User: What chemical problem does the E3 ubiquitin ligase ZNRF1 pose for a 70-residue minibinder?

Target: MWKRIKVGFKCPVCSKSVASNEMEVHFIMCLSKPRLSYNDDVLARDAGECVICLEELQQGDTIARLPCLCIYHKSCIDSWFEINRSCPEHPSD

Starting binder: PGPPEVMLRMMRIFRRIVNAPSKEAQRLLEEMRRIIEASSNFSKVARRMMYDIYNQAKEVVEAKIALENQ

A model of the two together, with the target as the first chain:
């Protein structure tokens, strides 16, 4: 019987290892955390790279500014927050 | 369905893979791959997380096959 294989599952949201029989409940709990608020803006000048999509933040892009002062494309952070609840660079916040 | 609902479906399949014999686990892994292929309209972030679930499931299936072939 194959069941002698021990299986942990690394949560794609928080990276915590959980038993396979607990992973659905754990995922639901990760999604139940409140989302960070952010401020919308239009970028005044080029500002390096959005770490979510790995593409440049260019003048005129619609961006989000998080309370931790990180910035991302608005569409990128909105997609991130469909599943995640914290800043990509500050996961414990 | 959106990305969280699809990922929950993939997690339910993962749990079935863990408990299944090798042949059924392989079939379930293929079902999981088809779910990702059907979700081409999801964001890069969502698809990256879905591939993470899939790759973990694939490792389980490969381990089952290796034990069966001893």
């Amino acid at each position: 019987m194959w069941k002698r294989i021990k299986v942990g599952f690394k949560c794609p949201v928080c990276s915590k290892s959980v038993a396979s029989n607990e992973m659905e409940v754990h995922f639901i709990m990760c999604l139940s955390k409140p989302r960070l608020s952010y401020n919308d803006d239009v970028l005044a000048r080029d500002a390096g790279e959005c770490v979510i999509c790995l593409e440049e933040l260019q003048q005129g892009d619609t961006i989000a500014r998080l309370p931790c002062l990180c910035i991302y494309h608005k569409s990128c952070i909105d997609s991130w927050f469909e599943i995640n609840r914290s800043c990509p660079e500050h996961p414990s916040d | 369905p959106g990305p969280p609902e699809v990922m929950l479906r993939m997690m339910r399949i993962f749990r079935r893979i863990v408990n299944a014999p090798s042949k059924e686990a392989q079939r379930l892994l293929e079902e999981m791959r088809r779910i990702i292929e059907a979700s081409s309209n999801f964001s890069k972030v969502a698809r990256r997380m879905m591939y993470d679930i899939y790759n973990q499931a694939k490792e389980v299936v490969e381990a089952k096959i290796a034990l069966e072939n001893q």

Model: The binder must cover an oily patch, including the target's Phe9, Pro12, Phe27 and Ile83, while accommodating charged neighbors such as Glu24. It starts by presenting its first and third helices. All structures and outcomes here are model predictions, untested by experiment.

User: Would the binder bind better or worse after changing its valine 45 to alanine?

Model: Worse, by prediction. Valine, in the third helix, rests against the target's Trp80. Alanine only grazes Ile83, so lost packing may be the cost. The start remains the working design.

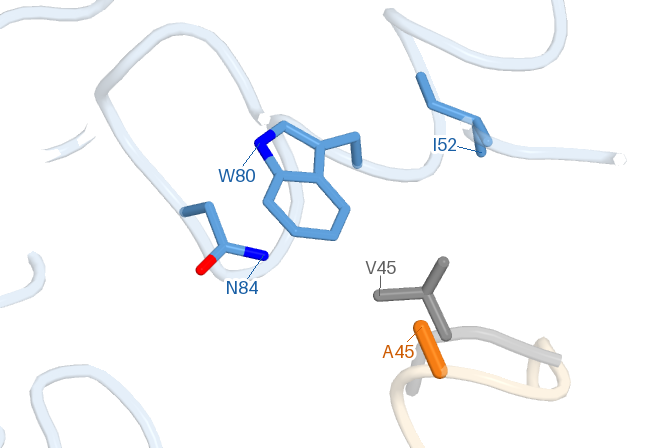
Valine 45 to alanine near target Ile52 and Trp80, with the old side chain gray, the new orange and the target blue. Throughout, dashed lines are the polar contacts of just the one model drawn; a bond that most other predictions lack is treated as absent in the text.

User: Would methionine 7 to isoleucine, valine 45 to alanine and leucine 67 to tyrosine together mature affinity?

Model: Yes, predicted affinity rises, making this the working design. In the first helix, Ile7 keeps target Phe27 but loses methionine's contacts with Pro12 and Ile83. Ala45 now reaches target Trp80, and Tyr67 meets target Met1. No single substitution can take the credit.

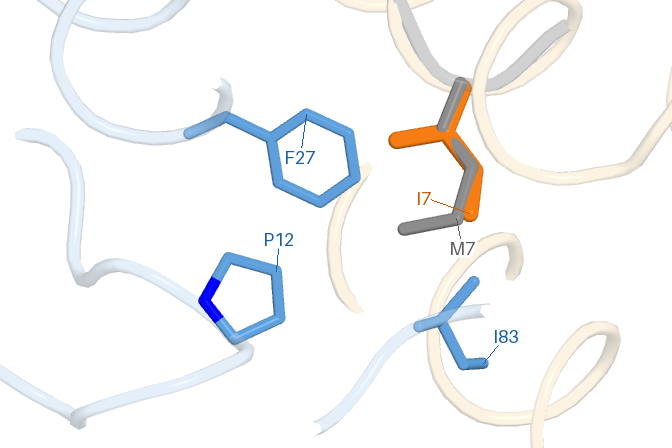
Methionine 7 to isoleucine beside target Pro12, Phe27 and Ile83.

User: With proline 4 to leucine, phenylalanine 14 to methionine and methionine 49 to leucine, does it hold on as well?

Model: No, it is predicted to hold less well. Position 4 trades target Ile83 for Phe27, position 14 loses target Val7, and position 49 loses target Val13. Thinner hydrophobic coverage may explain it, and the mutant is dropped.

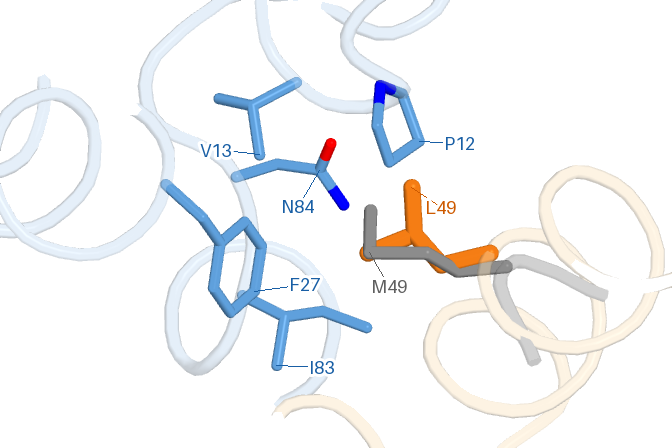
Methionine 49 to leucine among target Pro12, Val13, Phe27 and Ile83.

User: Say whether alanine 63 to glutamate raises binding.

Model: It doesn't; predicted binding is flat. This third-helix alanine has no steady partner, and glutamate merely brushes target Trp2. Alanine stays.

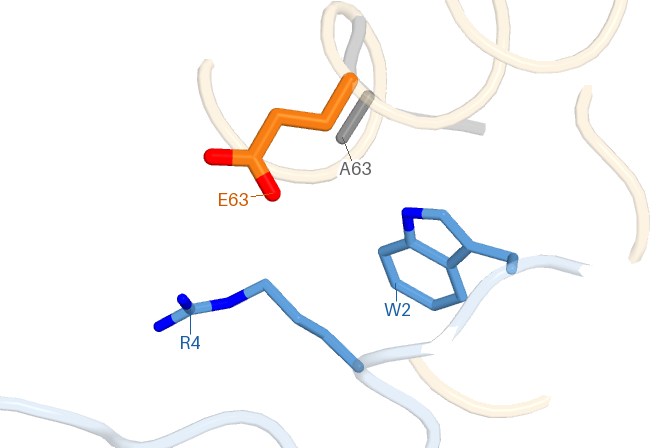
Alanine 63 to glutamate near target Trp2 and Arg4.

User: After arginine 15 to histidine, does it bind more or less avidly?

Model: Neither, the model suggests. Histidine keeps target Asn21 and exchanges the salt bridge to Glu24 for a hydrogen bond to Ser20, perhaps an even trade. Arginine stays.

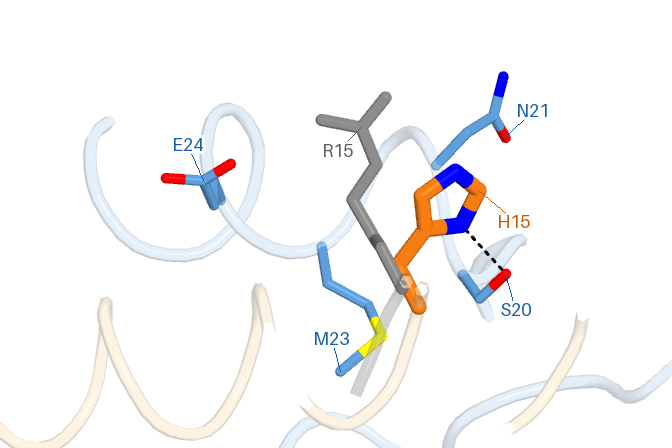
Arginine 15 to histidine beside target Ser20, Asn21 and Glu24.

User: Does tyrosine 67 to tryptophan weaken or strengthen the grip?

Model: The predicted grip is essentially unchanged. Tyrosine lies against target Met1, whereas tryptophan hydrogen-bonds to that residue's backbone and leans on Trp2. These peripheral contacts seem to add little, and tyrosine remains.

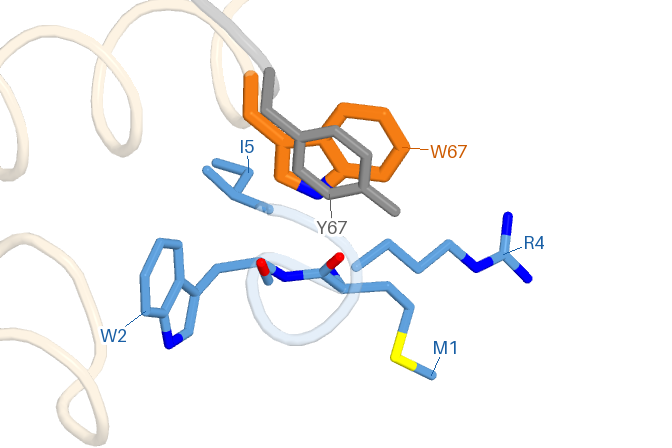
Tyrosine 67 to tryptophan near target Met1 and Trp2.

User: Is binding better or worse after leucine 8 to arginine?

Model: Neither; it is expected to be similar. Arginine preserves leucine's packing against target Glu24, Phe27 and Ile28. It gains a salt bridge to Glu24 as the binder's Arg15 loses one, which may cancel out. Leucine stays.

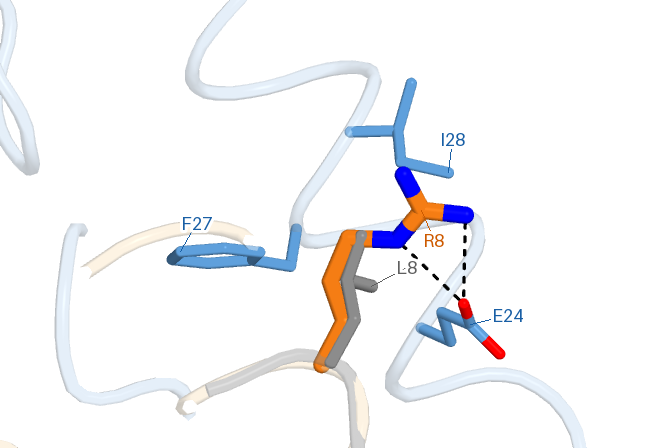
Leucine 8 to arginine against target Glu24, Phe27 and Ile28.

User: Would arginine 12 to serine count as affinity-maturing?

Model: Yes, computed affinity improves, and this mutant becomes the working design. Arginine forms a salt bridge with target Glu24, which serine scarcely reaches, so the contacts don't explain the gain. Possibly a second arginine there, alongside the binder's Arg15, is surplus.

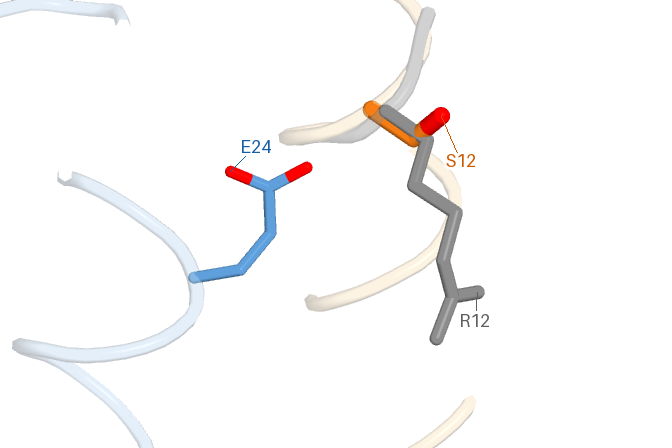
Arginine 12 to serine near target Glu24.

User: With serine 43 to histidine and lysine 64 to arginine, does it still hold on as well?

Model: Yes, and even better in the prediction, so both carry forward. The loop serine only skims target Ser79, while histidine settles against Cys76 and Ser79. Arg64 makes fuller contact with target Trp2, and the binder's Lys44 gains a salt bridge to target Glu55. Any of these could contribute.

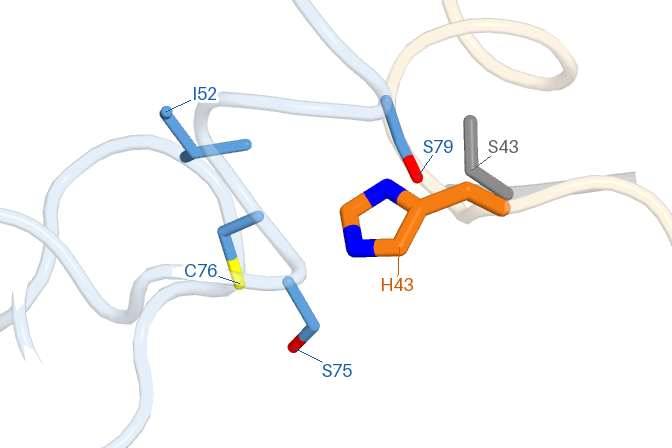
Serine 43 to histidine beside target Cys76 and Ser79.

User: Say whether alanine 63 to glutamate raises binding in this background.

Model: It doesn't; computed binding stays level. Glutamate again gains only a glancing contact with target Trp2 and is left out.

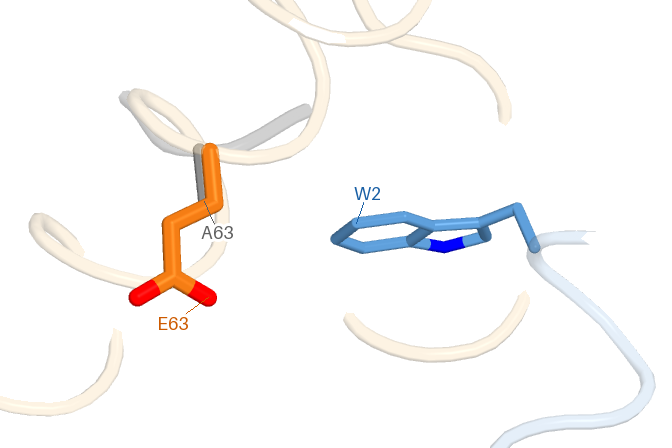
Alanine 63 to glutamate near target Trp2.

User: After glutamate 59 to serine, is binding more or less avid?

Model: Predicted binding looks unchanged. Neither side chain at this third-helix position steadily touches the target, so glutamate stays.

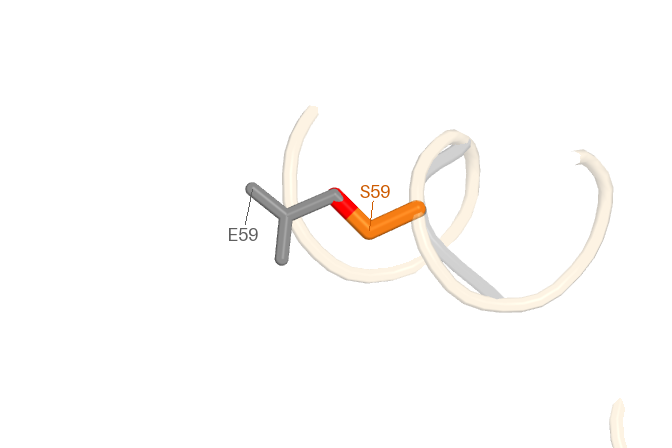
Glutamate 59 to serine, with no target residue close enough to draw.

User: Does aspartate 52 to glutamate weaken or strengthen the grip?

Model: Neither, in the model. The extra methylene turns a faint touch on target Pro12 into packing, apparently too little to matter. Aspartate remains.

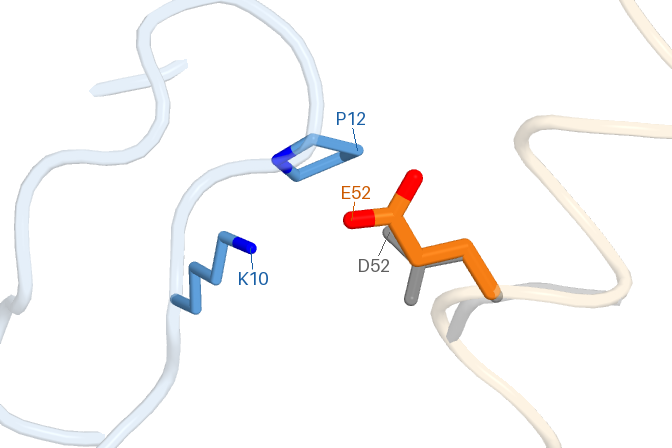
Aspartate 52 to glutamate near target Lys10 and Pro12.

User: Would it bind better or worse after valine 18 to aspartate?

Model: Better, by prediction, giving a new working design. Valine, in the first helix, touches target Val7 and Ser20. Aspartate gives up Val7 but forms a salt bridge with Arg4 and a hydrogen bond with Ser20. A carboxylate probably suits this polar rim better.

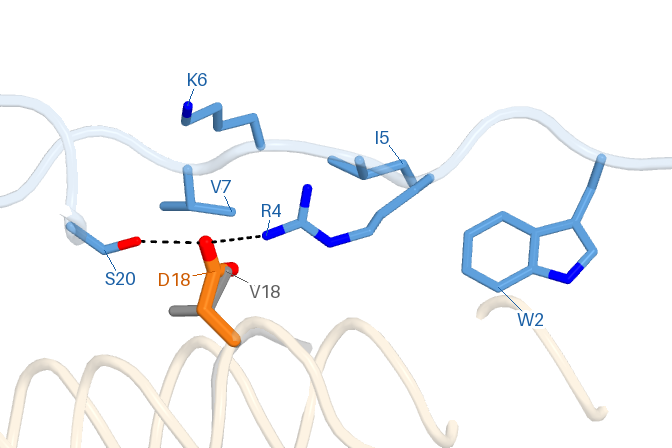
Valine 18 to aspartate among target Arg4, Val7 and Ser20.

User: Would tyrosine 67 to leucine mature affinity?

Model: No, predicted affinity stays flat. Tyrosine now rests on target Trp2, and leucine has no lasting contact. Tyrosine is kept, though its ring appears dispensable.

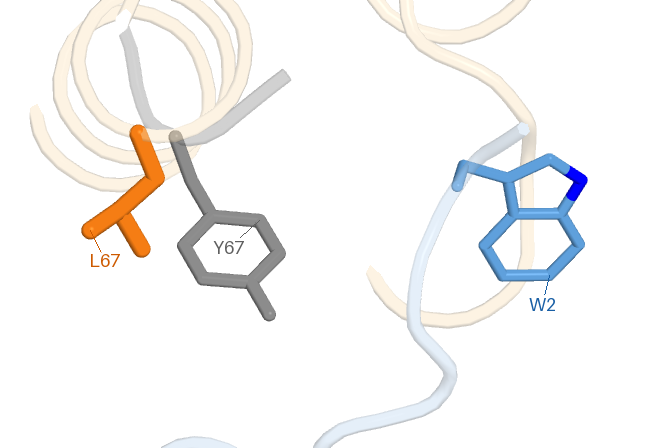
Tyrosine 67 to leucine near target Trp2.

User: Does a mutant with methionine 11 to glutamine, arginine 48 to asparagine and methionine 49 to phenylalanine hold on as well?

Model: No, its predicted hold is far weaker, and it is discarded. Gln11 loses target Phe9 and brings a polar amide into the oily patch. Asn48 loses arginine's hydrogen bond to the backbone of target Ile52. Phe49 keeps methionine's partners but may fit them less well. The blame can't be apportioned.

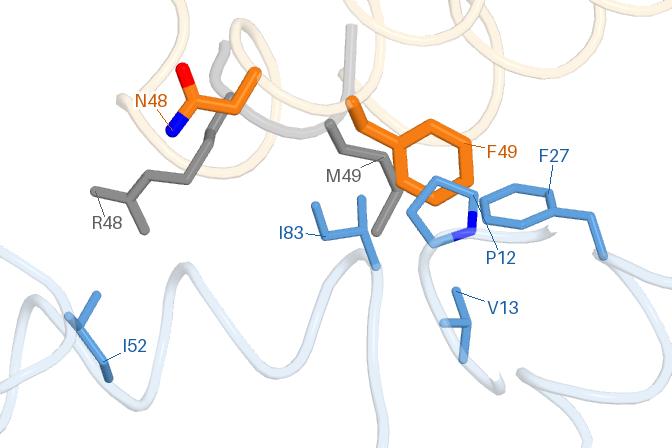
Methionine 49 to phenylalanine and arginine 48 to asparagine near target Pro12, Phe27, Ile52 and Ile83.

User: Say whether arginine 15 to glutamine, aspartate 18 to glutamine and methionine 49 to phenylalanine raise binding.

Model: They don't; predicted binding falls sharply, so none is kept. The glutamines forfeit the salt bridges to target Glu24 and Arg4, and position 18 loses its hydrogen bond to Ser20. Phe49 again keeps the same partners. It features in both steep declines, which is suggestive, but it is never tested alone.

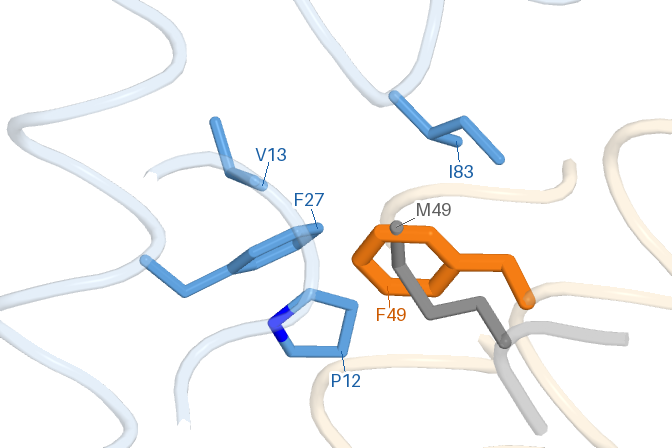
Methionine 49 to phenylalanine among target Pro12, Val13, Phe27 and Ile83.

User: After leucine 8, arginine 15 and lysine 44 all go to alanine, is binding more or less avid?

Model: Less avid, the model indicates. Position 8 loses target Ile28, position 15 its bridge to Glu24, and position 44 both its bridge to Glu55 and its hydrogen bond to the Cys53 backbone. The losses plausibly add up, and the working design stands.

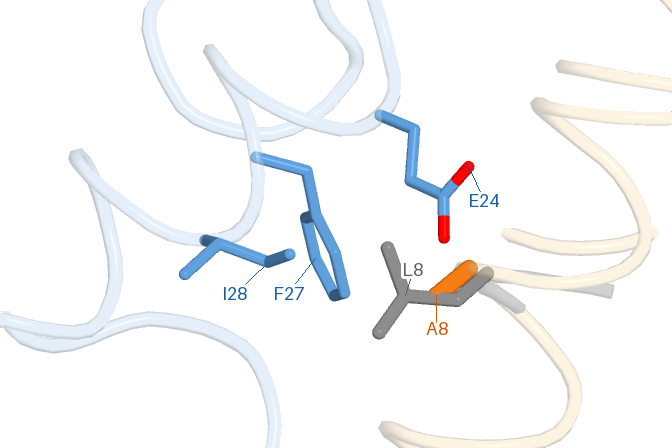
Leucine 8 to alanine beside target Glu24, Phe27 and Ile28.

User: Does alanine 45 to valine weaken or strengthen the grip?

Model: It greatly weakens the predicted grip, so alanine stays. Valine touches more of the target, adding Ser79 and Ile83 to Trp80, but may crowd the site. Since the starting binder favors valine, the best size seems to depend on the surrounding substitutions.

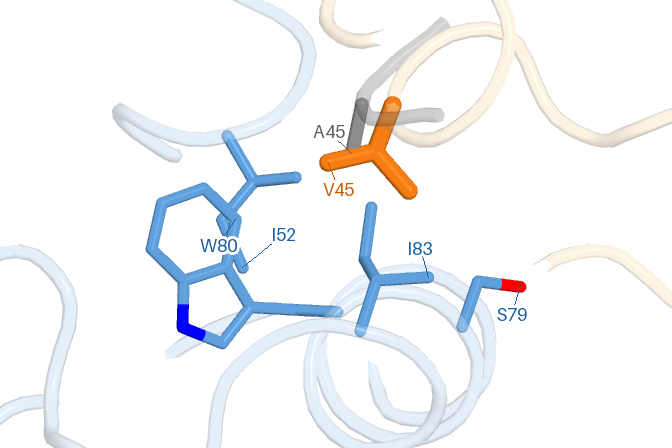
Alanine 45 to valine against target Ser79, Trp80 and Ile83.

User: Which design comes out best?

Model: The working design that gains Asp18, also carrying Ile7, Ser12, His43, Ala45, Arg64 and Tyr67. It is predicted to bind far better than the start, with a confidently modelled interface.

Final binder: PGPPEVILRMMSIFRRIDNAPSKEAQRLLEEMRRIIEASSNFHKAARRMMYDIYNQAKEVVEARIAYENQ

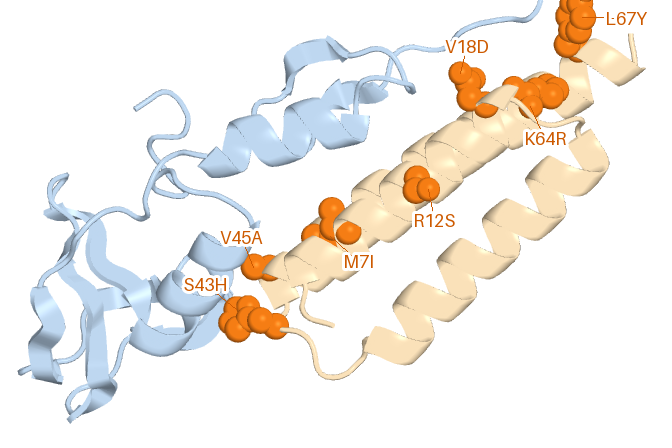
The final complex, target pale blue and binder pale orange, with side chains that differ from the start as orange spheres.

User: What does this target want from a binder?

Model: The predictions favor a hydrophobic center, with binder Ile7, Leu8, Met11, Phe14, Met49 and Ile53 covering the patch around target Phe9, Pro12, Phe27 and Ile83. In this final setting, position 45 needs a small side chain against target Trp80.

Around the rim, they favor a carboxylate at 18 for target Arg4 and Ser20, and serine over arginine at 12. Binder His43 adds packing, Lys44 pairs with target Glu55, and Arg48 and Gln56 hydrogen-bond to the target's backbone, though their individual worth is untested. The substitutions tried at 52, 59, 63 and 67 alone make little difference.

They argue against restoring valine at 45 or stripping several polar contacts at once and, less certainly, against glutamine at 11 or replacing the flexible methionine at 49.